# Nanobody design against Guyparkeria hydroxymyristoyl-ACP dehydratase

The target, hydroxymyristoyl-ACP dehydratase from Guyparkeria (possibly one domain of it): MIDSPQPLAEWTPSPDMPVFRGHFPGNPLLPGAMLIDWAMSAYGDHLANTKAGGSGGADGVTAAPMAVRQARFPAPARPGIPLHLETQPARRGRTRLKVVATPAHGERHVVLDLLLEGQHTDPEATQ

The starting nanobody binder, numbered sequentially along its chain: QVQLVESGGGLVQPGRSLRLSCAASGYPVEDLFMAWYRQAPGKQRELVASIGMYGFTNYADSVKGRFTISRDNGKNTVYLQMNSLKPEDTAVYYCNVLLSDYWGQGTQVTVSS

Folding the sequences together gives this model.
């Protein structure tokens, strides 16, 4: 497989999280907005912990803020199921993030497919 | 262009509180993923807190329960409320748009007797 993604972060939402009491009784689901915020936080922290994403206050380099160009939710995310954050290259300087549920029983499946784009720094330089 | 201006740093005694502000211009903060980082002398810069576009927050373990990140979309400003300050919280605090190289110049927080 030429474009095998690698996990960047893992999270197993606890069944005891307060959000599941209201969303939804008898059918607990992680809100899609919470998935987006988690995925972007985990990706941002991953970049800050690598040399490619290292903070350089001295160099002052600025890239435009990354914006969500597209978010898709192919399947629901449920408490207790481990979630893996994966990235893969996308064309035109965009970044695709996927959150993949990995149940102990059953197939891995995507719960978030998120396409990010820099506001002004990336499109022309896509390889 | 997004510009970030931090304020609210200073010298305080242990156990006291400070509130840092990050005023953003050029882009609405509700559409940005905002973070506070800090860097102590001789240390690597570390993530302190972040707040996503939908309001969900994340914190470093060293500050959980003491620090609170929030935003005021009407003022286009993100805050870091820092309670129960300790000498090890001494650092330059930077506001950052996460997933970008956009950083403020920082504000010094010094916790000392």
């Amino acid at each position: 497989m030429i474009d095998s993604p690698q996990p960047l972060a893992e999270w197993t939402p606890s069944p005891d999280m307060p959000v599941f009491r209201g969303h939804f009784p008898g059918n607990p689901l992680l809100p899609g907005a919470m998935l987006i915020d988690w995925a972007m936080s985990a990706y941002g922290d991953h970049l800050a912990n690598t040399k490619a994403g290292g903070s350089g206050g001295a160099d002052g380099v600025t890239a435009a803020p990354m914006a969500v160009r597209q978010a898709r939710f192919p399947a629901p995310a449920r408490p207790g199921i481990p979630l893996h954050l994966e990235t893969q290259p996308a064309r035109r300087g965009r970044t695709r993030l996927k959150v993949v549920a990995t149940p102990a029983h059953g197939e891995r499946h995507v719960v978030l497919d998120l396409l990010l784009e820099g506001q002004h720094t990336d499109p022309e330089a896509t390889q | 262009q997004v510009q970030l201006v931090e304020s609210g740093g200073g010298l305080v005694q242990p156990g006291r509180s400070l509130r840092l502000s990050c005023a953003a211009s050029g882009y609405p903060v509700e559409d940005l993923f905002m973070a506070w980082y800090r860097q102590a002398p001789g240390k690597q810069r570390e993530l302190v807190a972040s707040i996503g576009m939908y309001g969900f927050t994340n914190y470093a373990d060293s500050v959980k329960g003491r620090f609170t990140i929030s935003r005021d979309n009407g003022k286009n400003t993100v805050y870091l409320q820092m309670n129960s300050l300790k000498p090890e919280d001494t650092a330059v605090y930077y506001c950052n748009v996460l997933l970008s190289d956009y950083w403020g110049q920082g504000t010094q927080v010094t916790v000392s007797s």

All structures and outcomes here are model predictions, not lab measurements.

## 1. Binder position 58

With tyrosine in place of Asn58, the first candidate is far less likely to bind than the starting design, by the model. The asparagine, in CDR2, only grazes target Ser41, and the candidate has no reliable pose. A large aromatic ring may not fit so close to the target helix.

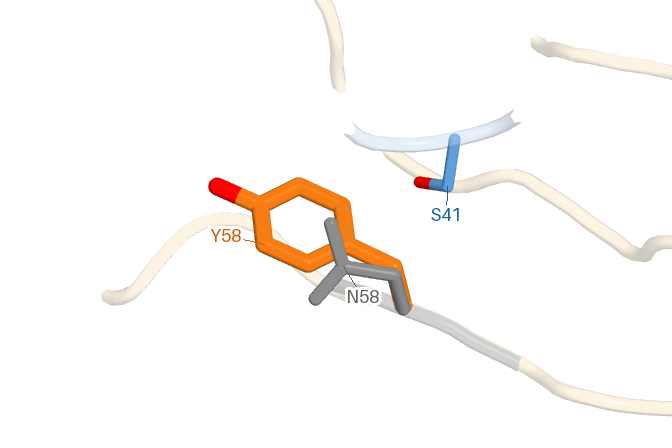
Tyrosine in place of Asn58 near target Ser41, overlaid on the earlier pose, with the old side chain gray, the new one orange and target residues blue. Here and below, any dashes link polar atoms that lie close in one sampled model; the text goes by what most predictions agree on, which may be fewer bonds.

## 2. Binder position 27

Aspartate in place of Tyr27 is predicted to weaken binding sharply. The CDR1 tyrosine rests against target Gln119, whereas the model cannot place the aspartate candidate with confidence. A short, charged side chain probably cannot supply the ring's packing, either against the target or within its own loop.

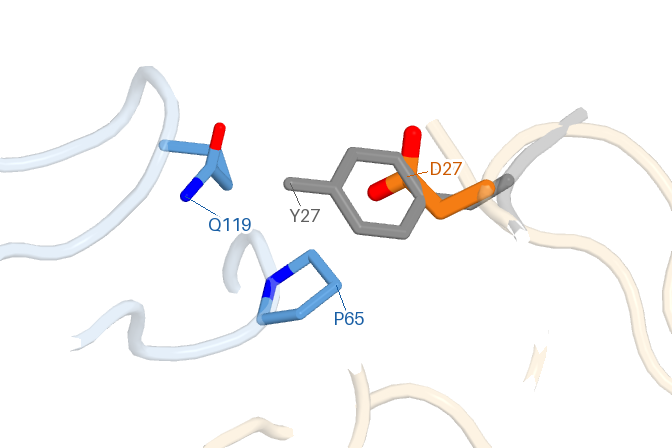
Aspartate in place of Tyr27, overlaid on the earlier pose, with target Pro65 and Gln119.

## 3. Binder position 56

Predicted affinity is much lower with aspartate in place of Phe56. This CDR2 ring covers Ala33, Met34 and Asp37 on the target helix, while its backbone hydrogen-bonds to Asp37. The candidate has no dependable pose. Losing the ring's broad nonpolar surface is a likely cause, and a negative charge beside target Asp37 may add repulsion.

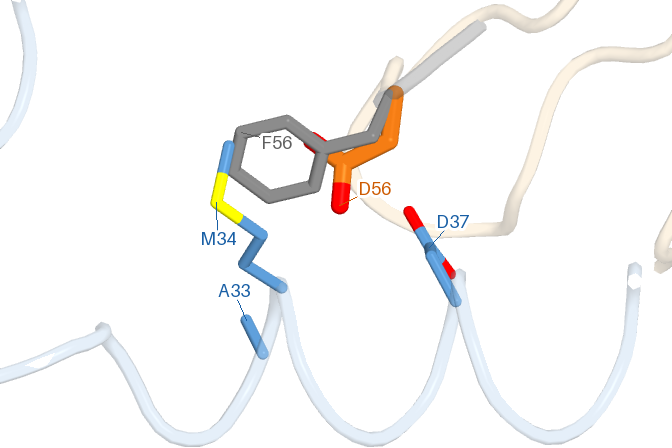
Aspartate in place of Phe56, overlaid on the earlier pose, with target Ala33, Met34 and Asp37.

## 4. Binder position 56

For leucine in place of Phe56, the predicted effect is strongly negative. Leucine is nonpolar and uncharged, yet the pose again becomes uncertain. Hydrophobicity alone therefore seems insufficient: the patch formed by target Ala33, Met34 and Asp37 appears to need the size or flatness of the ring.

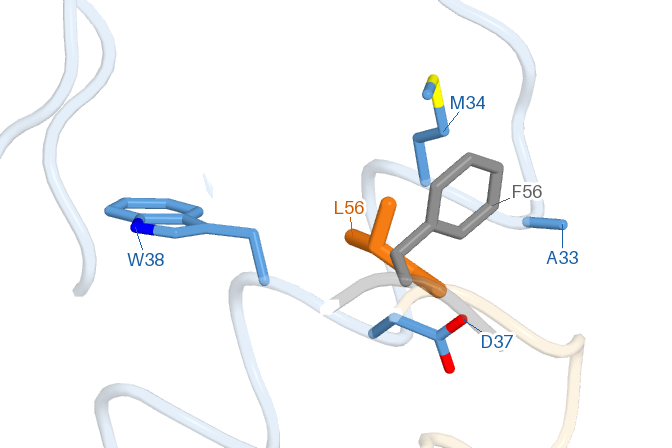
Leucine in place of Phe56, with target Ala33, Met34, Asp37 and Trp38.

## 5. Binder position 102

Phenylalanine in place of Tyr102 leaves predicted affinity about the same. The CDR3 tyrosine brushes target loop residues Val61, Thr62 and Ala63, while phenylalanine settles against Ala63, Ala64 and Pro65. The closer packing brings no clear gain, and the hydroxyl seems dispensable in this pose. The starting design remains the baseline.

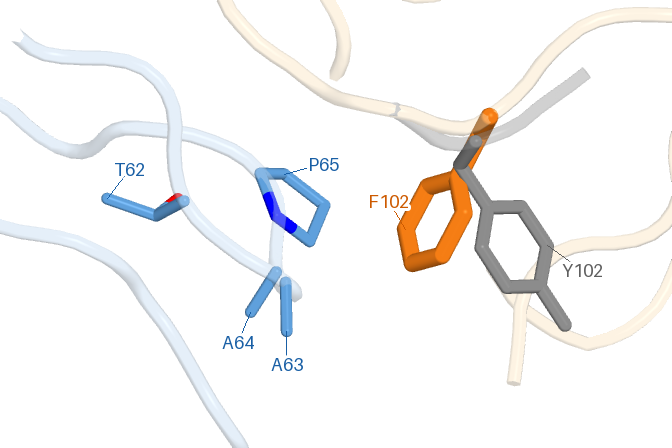
Phenylalanine in place of Tyr102, with target Thr62, Ala63, Ala64 and Pro65.

## 6. Binder position 55

Lysine in place of Gly55 makes the candidate much less likely to bind, by the model. The glycine backbone hydrogen-bonds to target Asp37, as do those of its CDR2 neighbors Met53, Tyr54 and Phe56. A positive charge might seem suited to an aspartate, but no trustworthy pose emerges. The loop may rely on glycine's small size and backbone freedom to wrap around that carboxylate.

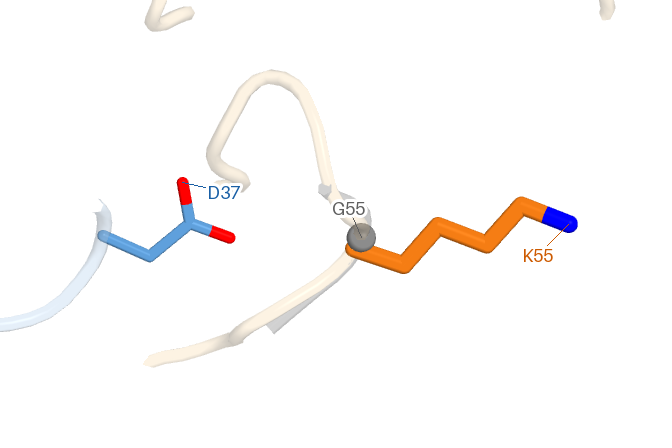
Lysine in place of Gly55, overlaid on the earlier pose, with target Asp37.

## 7. Binder position 99

Isoleucine in place of Leu99 is predicted to strengthen binding. The CDR3 leucine lies against target Tyr43 and Met66, and isoleucine keeps both while also reaching Met40 and Leu47. Nearby, binder Leu98 gains contact with target Ser41 as binder Phe33 loses it. Branching closer to the backbone may fit this largely nonpolar site better. This candidate becomes the baseline.

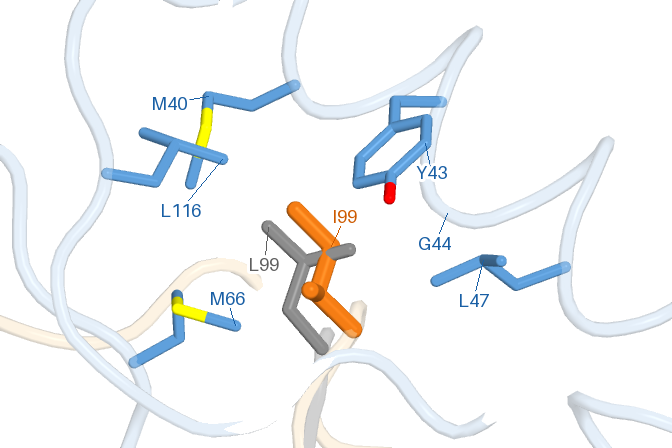
Isoleucine in place of Leu99, with target Met40, Tyr43, Gly44, Leu47, Met66 and Leu116.

## 8. Binder positions 54, 55 and 102

This candidate has glutamate in place of Tyr54, proline in place of Gly55 and arginine in place of Tyr102, and its predicted affinity is lower. The binder adopts a different pose, in which none of the new residues holds a steady target contact.

In the baseline, Tyr54 lies against target Ala33, Ile36 and Asp37, the backbones of Tyr54 and Gly55 bond to Asp37, and Tyr102 just reaches target Val61. Glutamate could repel Asp37, and proline has no backbone NH to donate, but the loss cannot be assigned to any single replacement.

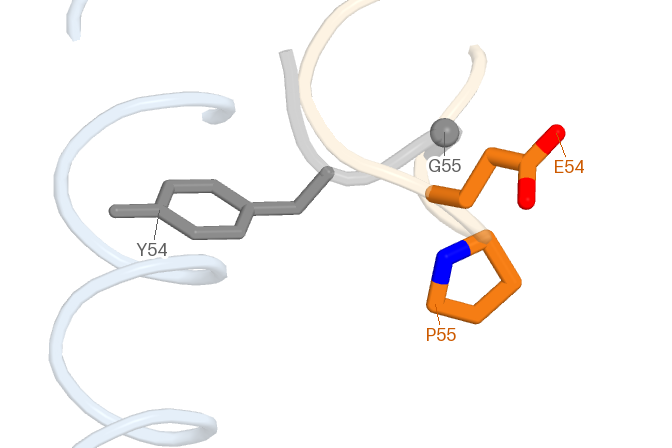
Glutamate in place of Tyr54 and proline in place of Gly55, with the old binder overlaid on the new pose and no target residue near enough to draw.

## 9. Binder position 100

Glycine in place of Ser100 has a large negative predicted effect. The serine makes no lasting target contact in the baseline, so contacts do not explain why the candidate's pose is unresolved. Glycine may make CDR3 too flexible to hold binder Leu98 and Ile99 in position.

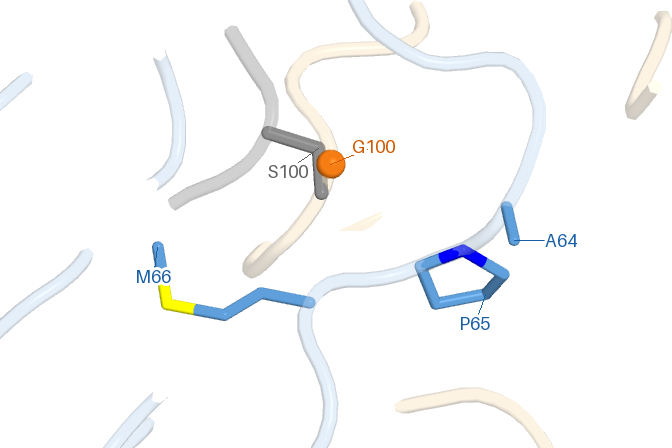
Glycine in place of Ser100, with target Ala64, Pro65 and Met66.

## 10. Binder position 101

With asparagine in place of Asp101, predicted binding is essentially unchanged. The CDR3 aspartate only skims target Gly53, Gly54 and Thr121, and asparagine has no persistent contact. The charge seems to matter little at this edge of the interface, and the baseline keeps Asp101.

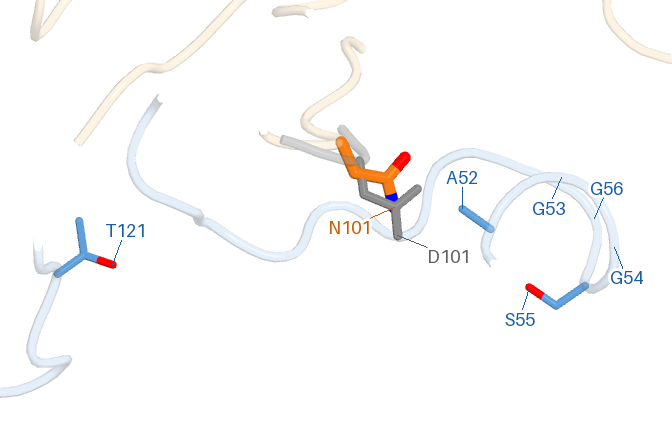
Asparagine in place of Asp101, with target Ala52 through Gly56 and Thr121.

## 11. Binder position 98

The model rates the candidate with tyrosine in place of Leu98 as far less likely to bind. The CDR3 leucine sits against Ser41 on the target helix, and with tyrosine the model finds no convincing arrangement. The longer, rigid side chain probably lacks room against the helix face.

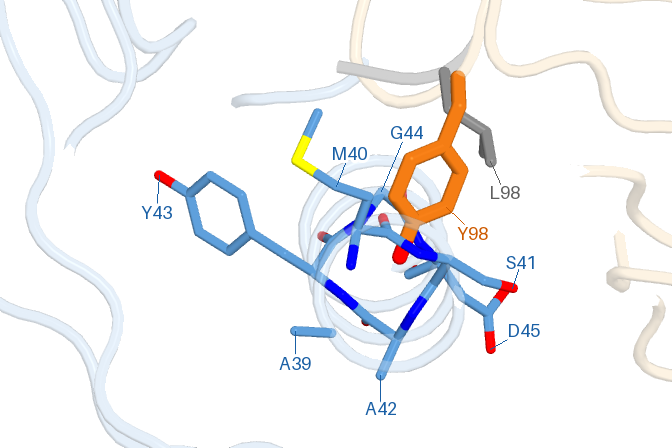
Tyrosine in place of Leu98, overlaid on the earlier pose, with target Ala39 through Asp45.

## 12. Binder position 52

Glutamine in place of Gly52 is predicted to weaken binding greatly. The glycine makes only light contact with target Asp37, but it immediately precedes the CDR2 stretch that bonds to that residue. The candidate lacks a reliable pose, perhaps because the added side chain crowds the helix or distorts the loop.

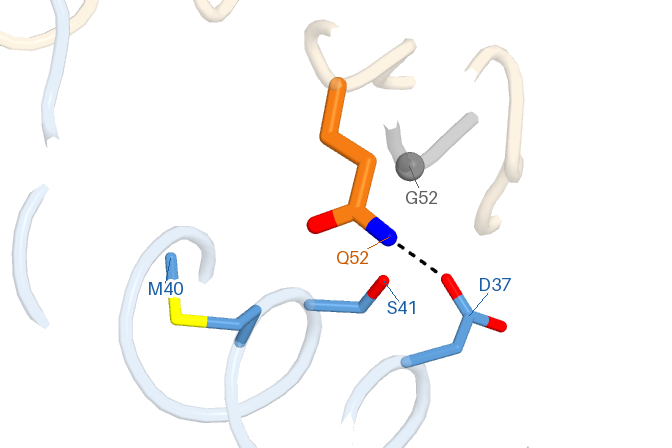
Glutamine in place of Gly52, with target Asp37, Met40 and Ser41.

## 13. Binder positions 99, 101 and 102

With leucine in place of Ile99, alanine in place of Asp101 and phenylalanine in place of Tyr102, the predicted effect is negative. The pose shifts, and Leu99 keeps target Met40, Tyr43 and Met66 but trades Leu47 for Gly44. The other positions stay marginal, with Ala101 now grazing target Ala58 and Phe102 grazing target Ala63. The result agrees with the earlier preference for isoleucine over leucine, though this candidate does not isolate it.

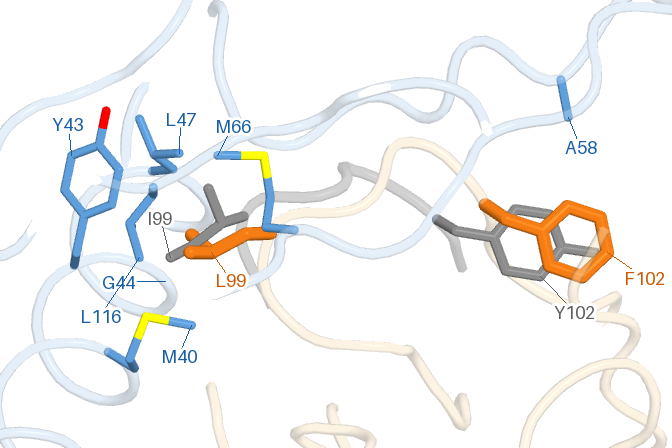
Leucine in place of Ile99 and phenylalanine in place of Tyr102, with target residues including Met40, Tyr43, Leu47, Ala58 and Met66.

## 14. Binder position 56

Leucine in place of Phe56, now on the Ile99 baseline, gives much lower predicted affinity. The baseline ring still covers target Ala33, Met34 and Asp37, and without it the pose is once more uncertain. The improvement in CDR3 does not appear to reduce the need for this CDR2 ring.

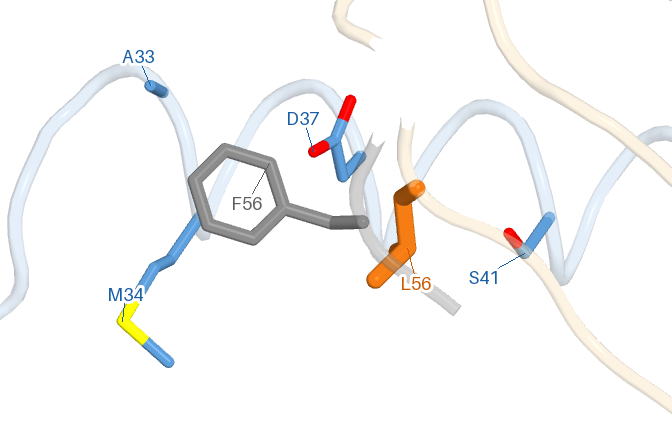
Leucine in place of Phe56, with target Ala33, Met34, Asp37 and Ser41.

## 15. Binder position 33

Leucine in place of Phe33 makes the candidate far more likely to bind, by the model. The CDR1 phenylalanine presses on target Ile36, Asp37 and Met40, while leucine meets Met40 and Ser41 in a shifted pose. Binder Met53 gains packing with target Met40, and binder Tyr102 with target Pro65, although binder Ser50 loses its hydrogen bond to target Ser41.

Removing the bulky ring may let the surrounding loops seat better on the target. The new baseline carries Leu33 and Ile99.

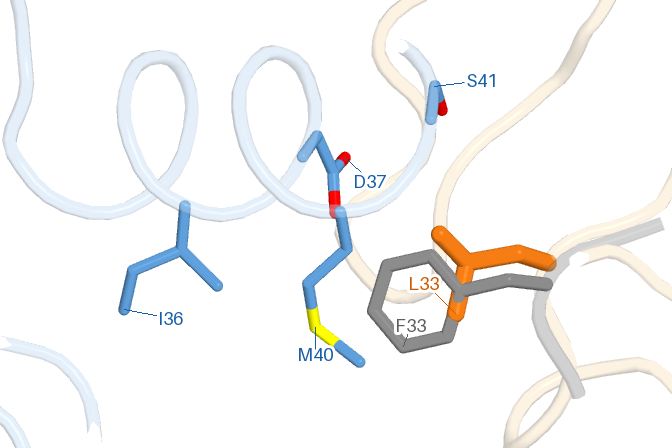
Leucine in place of Phe33, with target Ile36, Asp37, Met40 and Ser41.

## 16. Binder positions 28, 33 and 55

Threonine in place of Pro28, valine in place of Leu33 and serine in place of Gly55 are together predicted to weaken binding considerably. Local contacts change little: position 28 still has no steady partner, Val33 keeps target Met40 and Ser41, and Ser55 keeps the backbone bond to target Asp37.

The pose shifts, however, and the binder's framework residues Tyr37 and Leu47 lose their packing with target Ala48 and Asp45, respectively. That may account for the drop, but which replacement drives it is unknown.

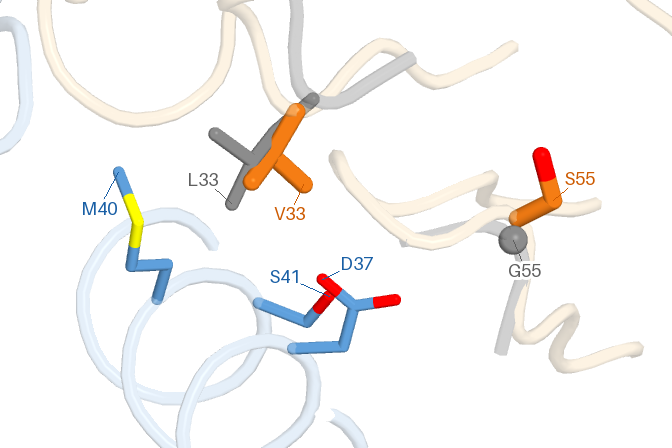
Valine in place of Leu33 and serine in place of Gly55, with target Asp37, Met40 and Ser41.

## 17. Binder positions 33, 99 and 102

With asparagine in place of Leu33, threonine in place of Ile99 and leucine in place of Tyr102, predicted affinity is higher. Asn33 gives up leucine's packing and only brushes target Asp37 and Met40. Thr99 loses target Met40 and Tyr43, but stays against Met66 and hydrogen-bonds to its backbone. Leu102 lightly touches target Ala63 and Pro65, where tyrosine packs and bonds to the Ala63 backbone.

As the pose shifts, binder Ser50 regains its bond to target Ser41. Binder Ser100 loses its bond to the target's Met66 backbone, and binder Tyr27 and Met53 lose contact with target Pro65 and Met40, respectively. Threonine branches like isoleucine and adds a hydroxyl, which may suit a site offering both nonpolar surface and exposed backbone. With so much lost, though, the contacts explain the gain only partly, and no single replacement can be credited. All three are carried forward.

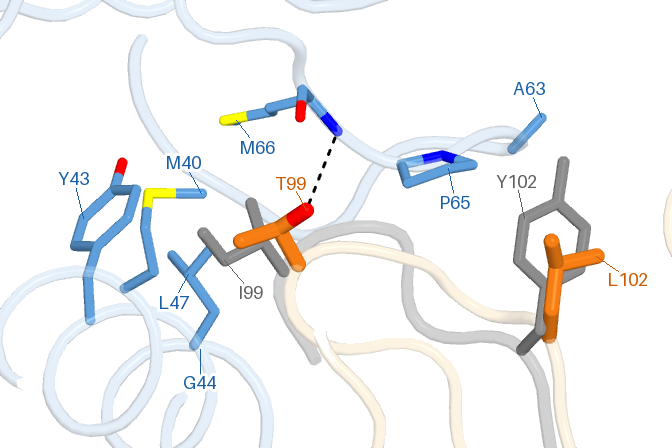
Threonine in place of Ile99 and leucine in place of Tyr102, with target residues including Met40, Tyr43, Ala63, Pro65 and Met66.

## The resulting design

Candidate 17 is the best overall, with a confidently modelled interface and much higher predicted affinity than the start. It differs from the start at binder Asn33, Thr99 and Leu102.

Its sequence: QVQLVESGGGLVQPGRSLRLSCAASGYPVEDLNMAWYRQAPGKQRELVASIGMYGFTNYADSVKGRFTISRDNGKNTVYLQMNSLKPEDTAVYYCNVLTSDLWGQGTQVTVSS

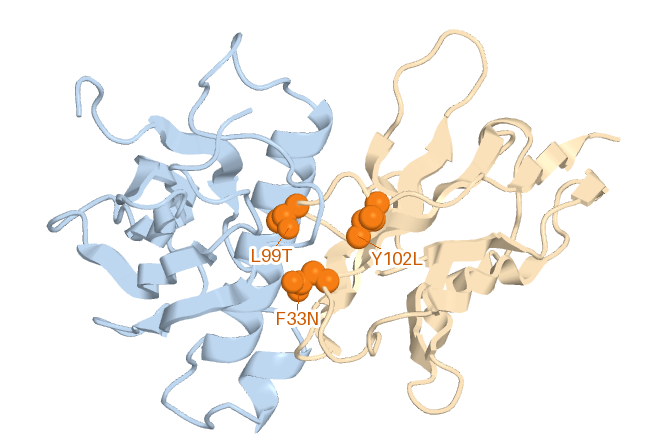
The whole final complex, with the target pale blue, the binder pale orange and side chains that differ from the start as orange spheres.

## What this target wants from a binder

The predictions favor a CDR2 that holds target Asp37 through the backbone of binder residues 53 to 56. Binder Tyr54 and Phe56 supply aromatic packing around target Ala33, Met34 and Ile36, and glycine is preferred at binder positions 52 and 55.

Farther along the helix, binder Ser50 bonds to target Ser41, and binder Leu98 fits against Ser41 and Gly44. The framework contributes too: binder Tyr37 bonds to target Asp45 and meets Ala48, while binder Leu47 rests on Asp45.

At the target's Ala64 to Met66 loop, the predictions favor packing from binder Leu32, Val97 and Ser100, with a beta-branched residue at 99: isoleucine, or threonine in the final combination. Binder position 33 does better with leucine than with phenylalanine, and accepts asparagine in that same combination. Positions 101 and 102 tolerate conservative replacements.

By the model, the binder replacements to avoid are aspartate or leucine at 56, glutamine at 52, lysine at 55, tyrosine at 58 or 98, aspartate at 27 and glycine at 100. Several of these positions make little direct contact, so a sparse contact pattern does not mean a residue is free to change.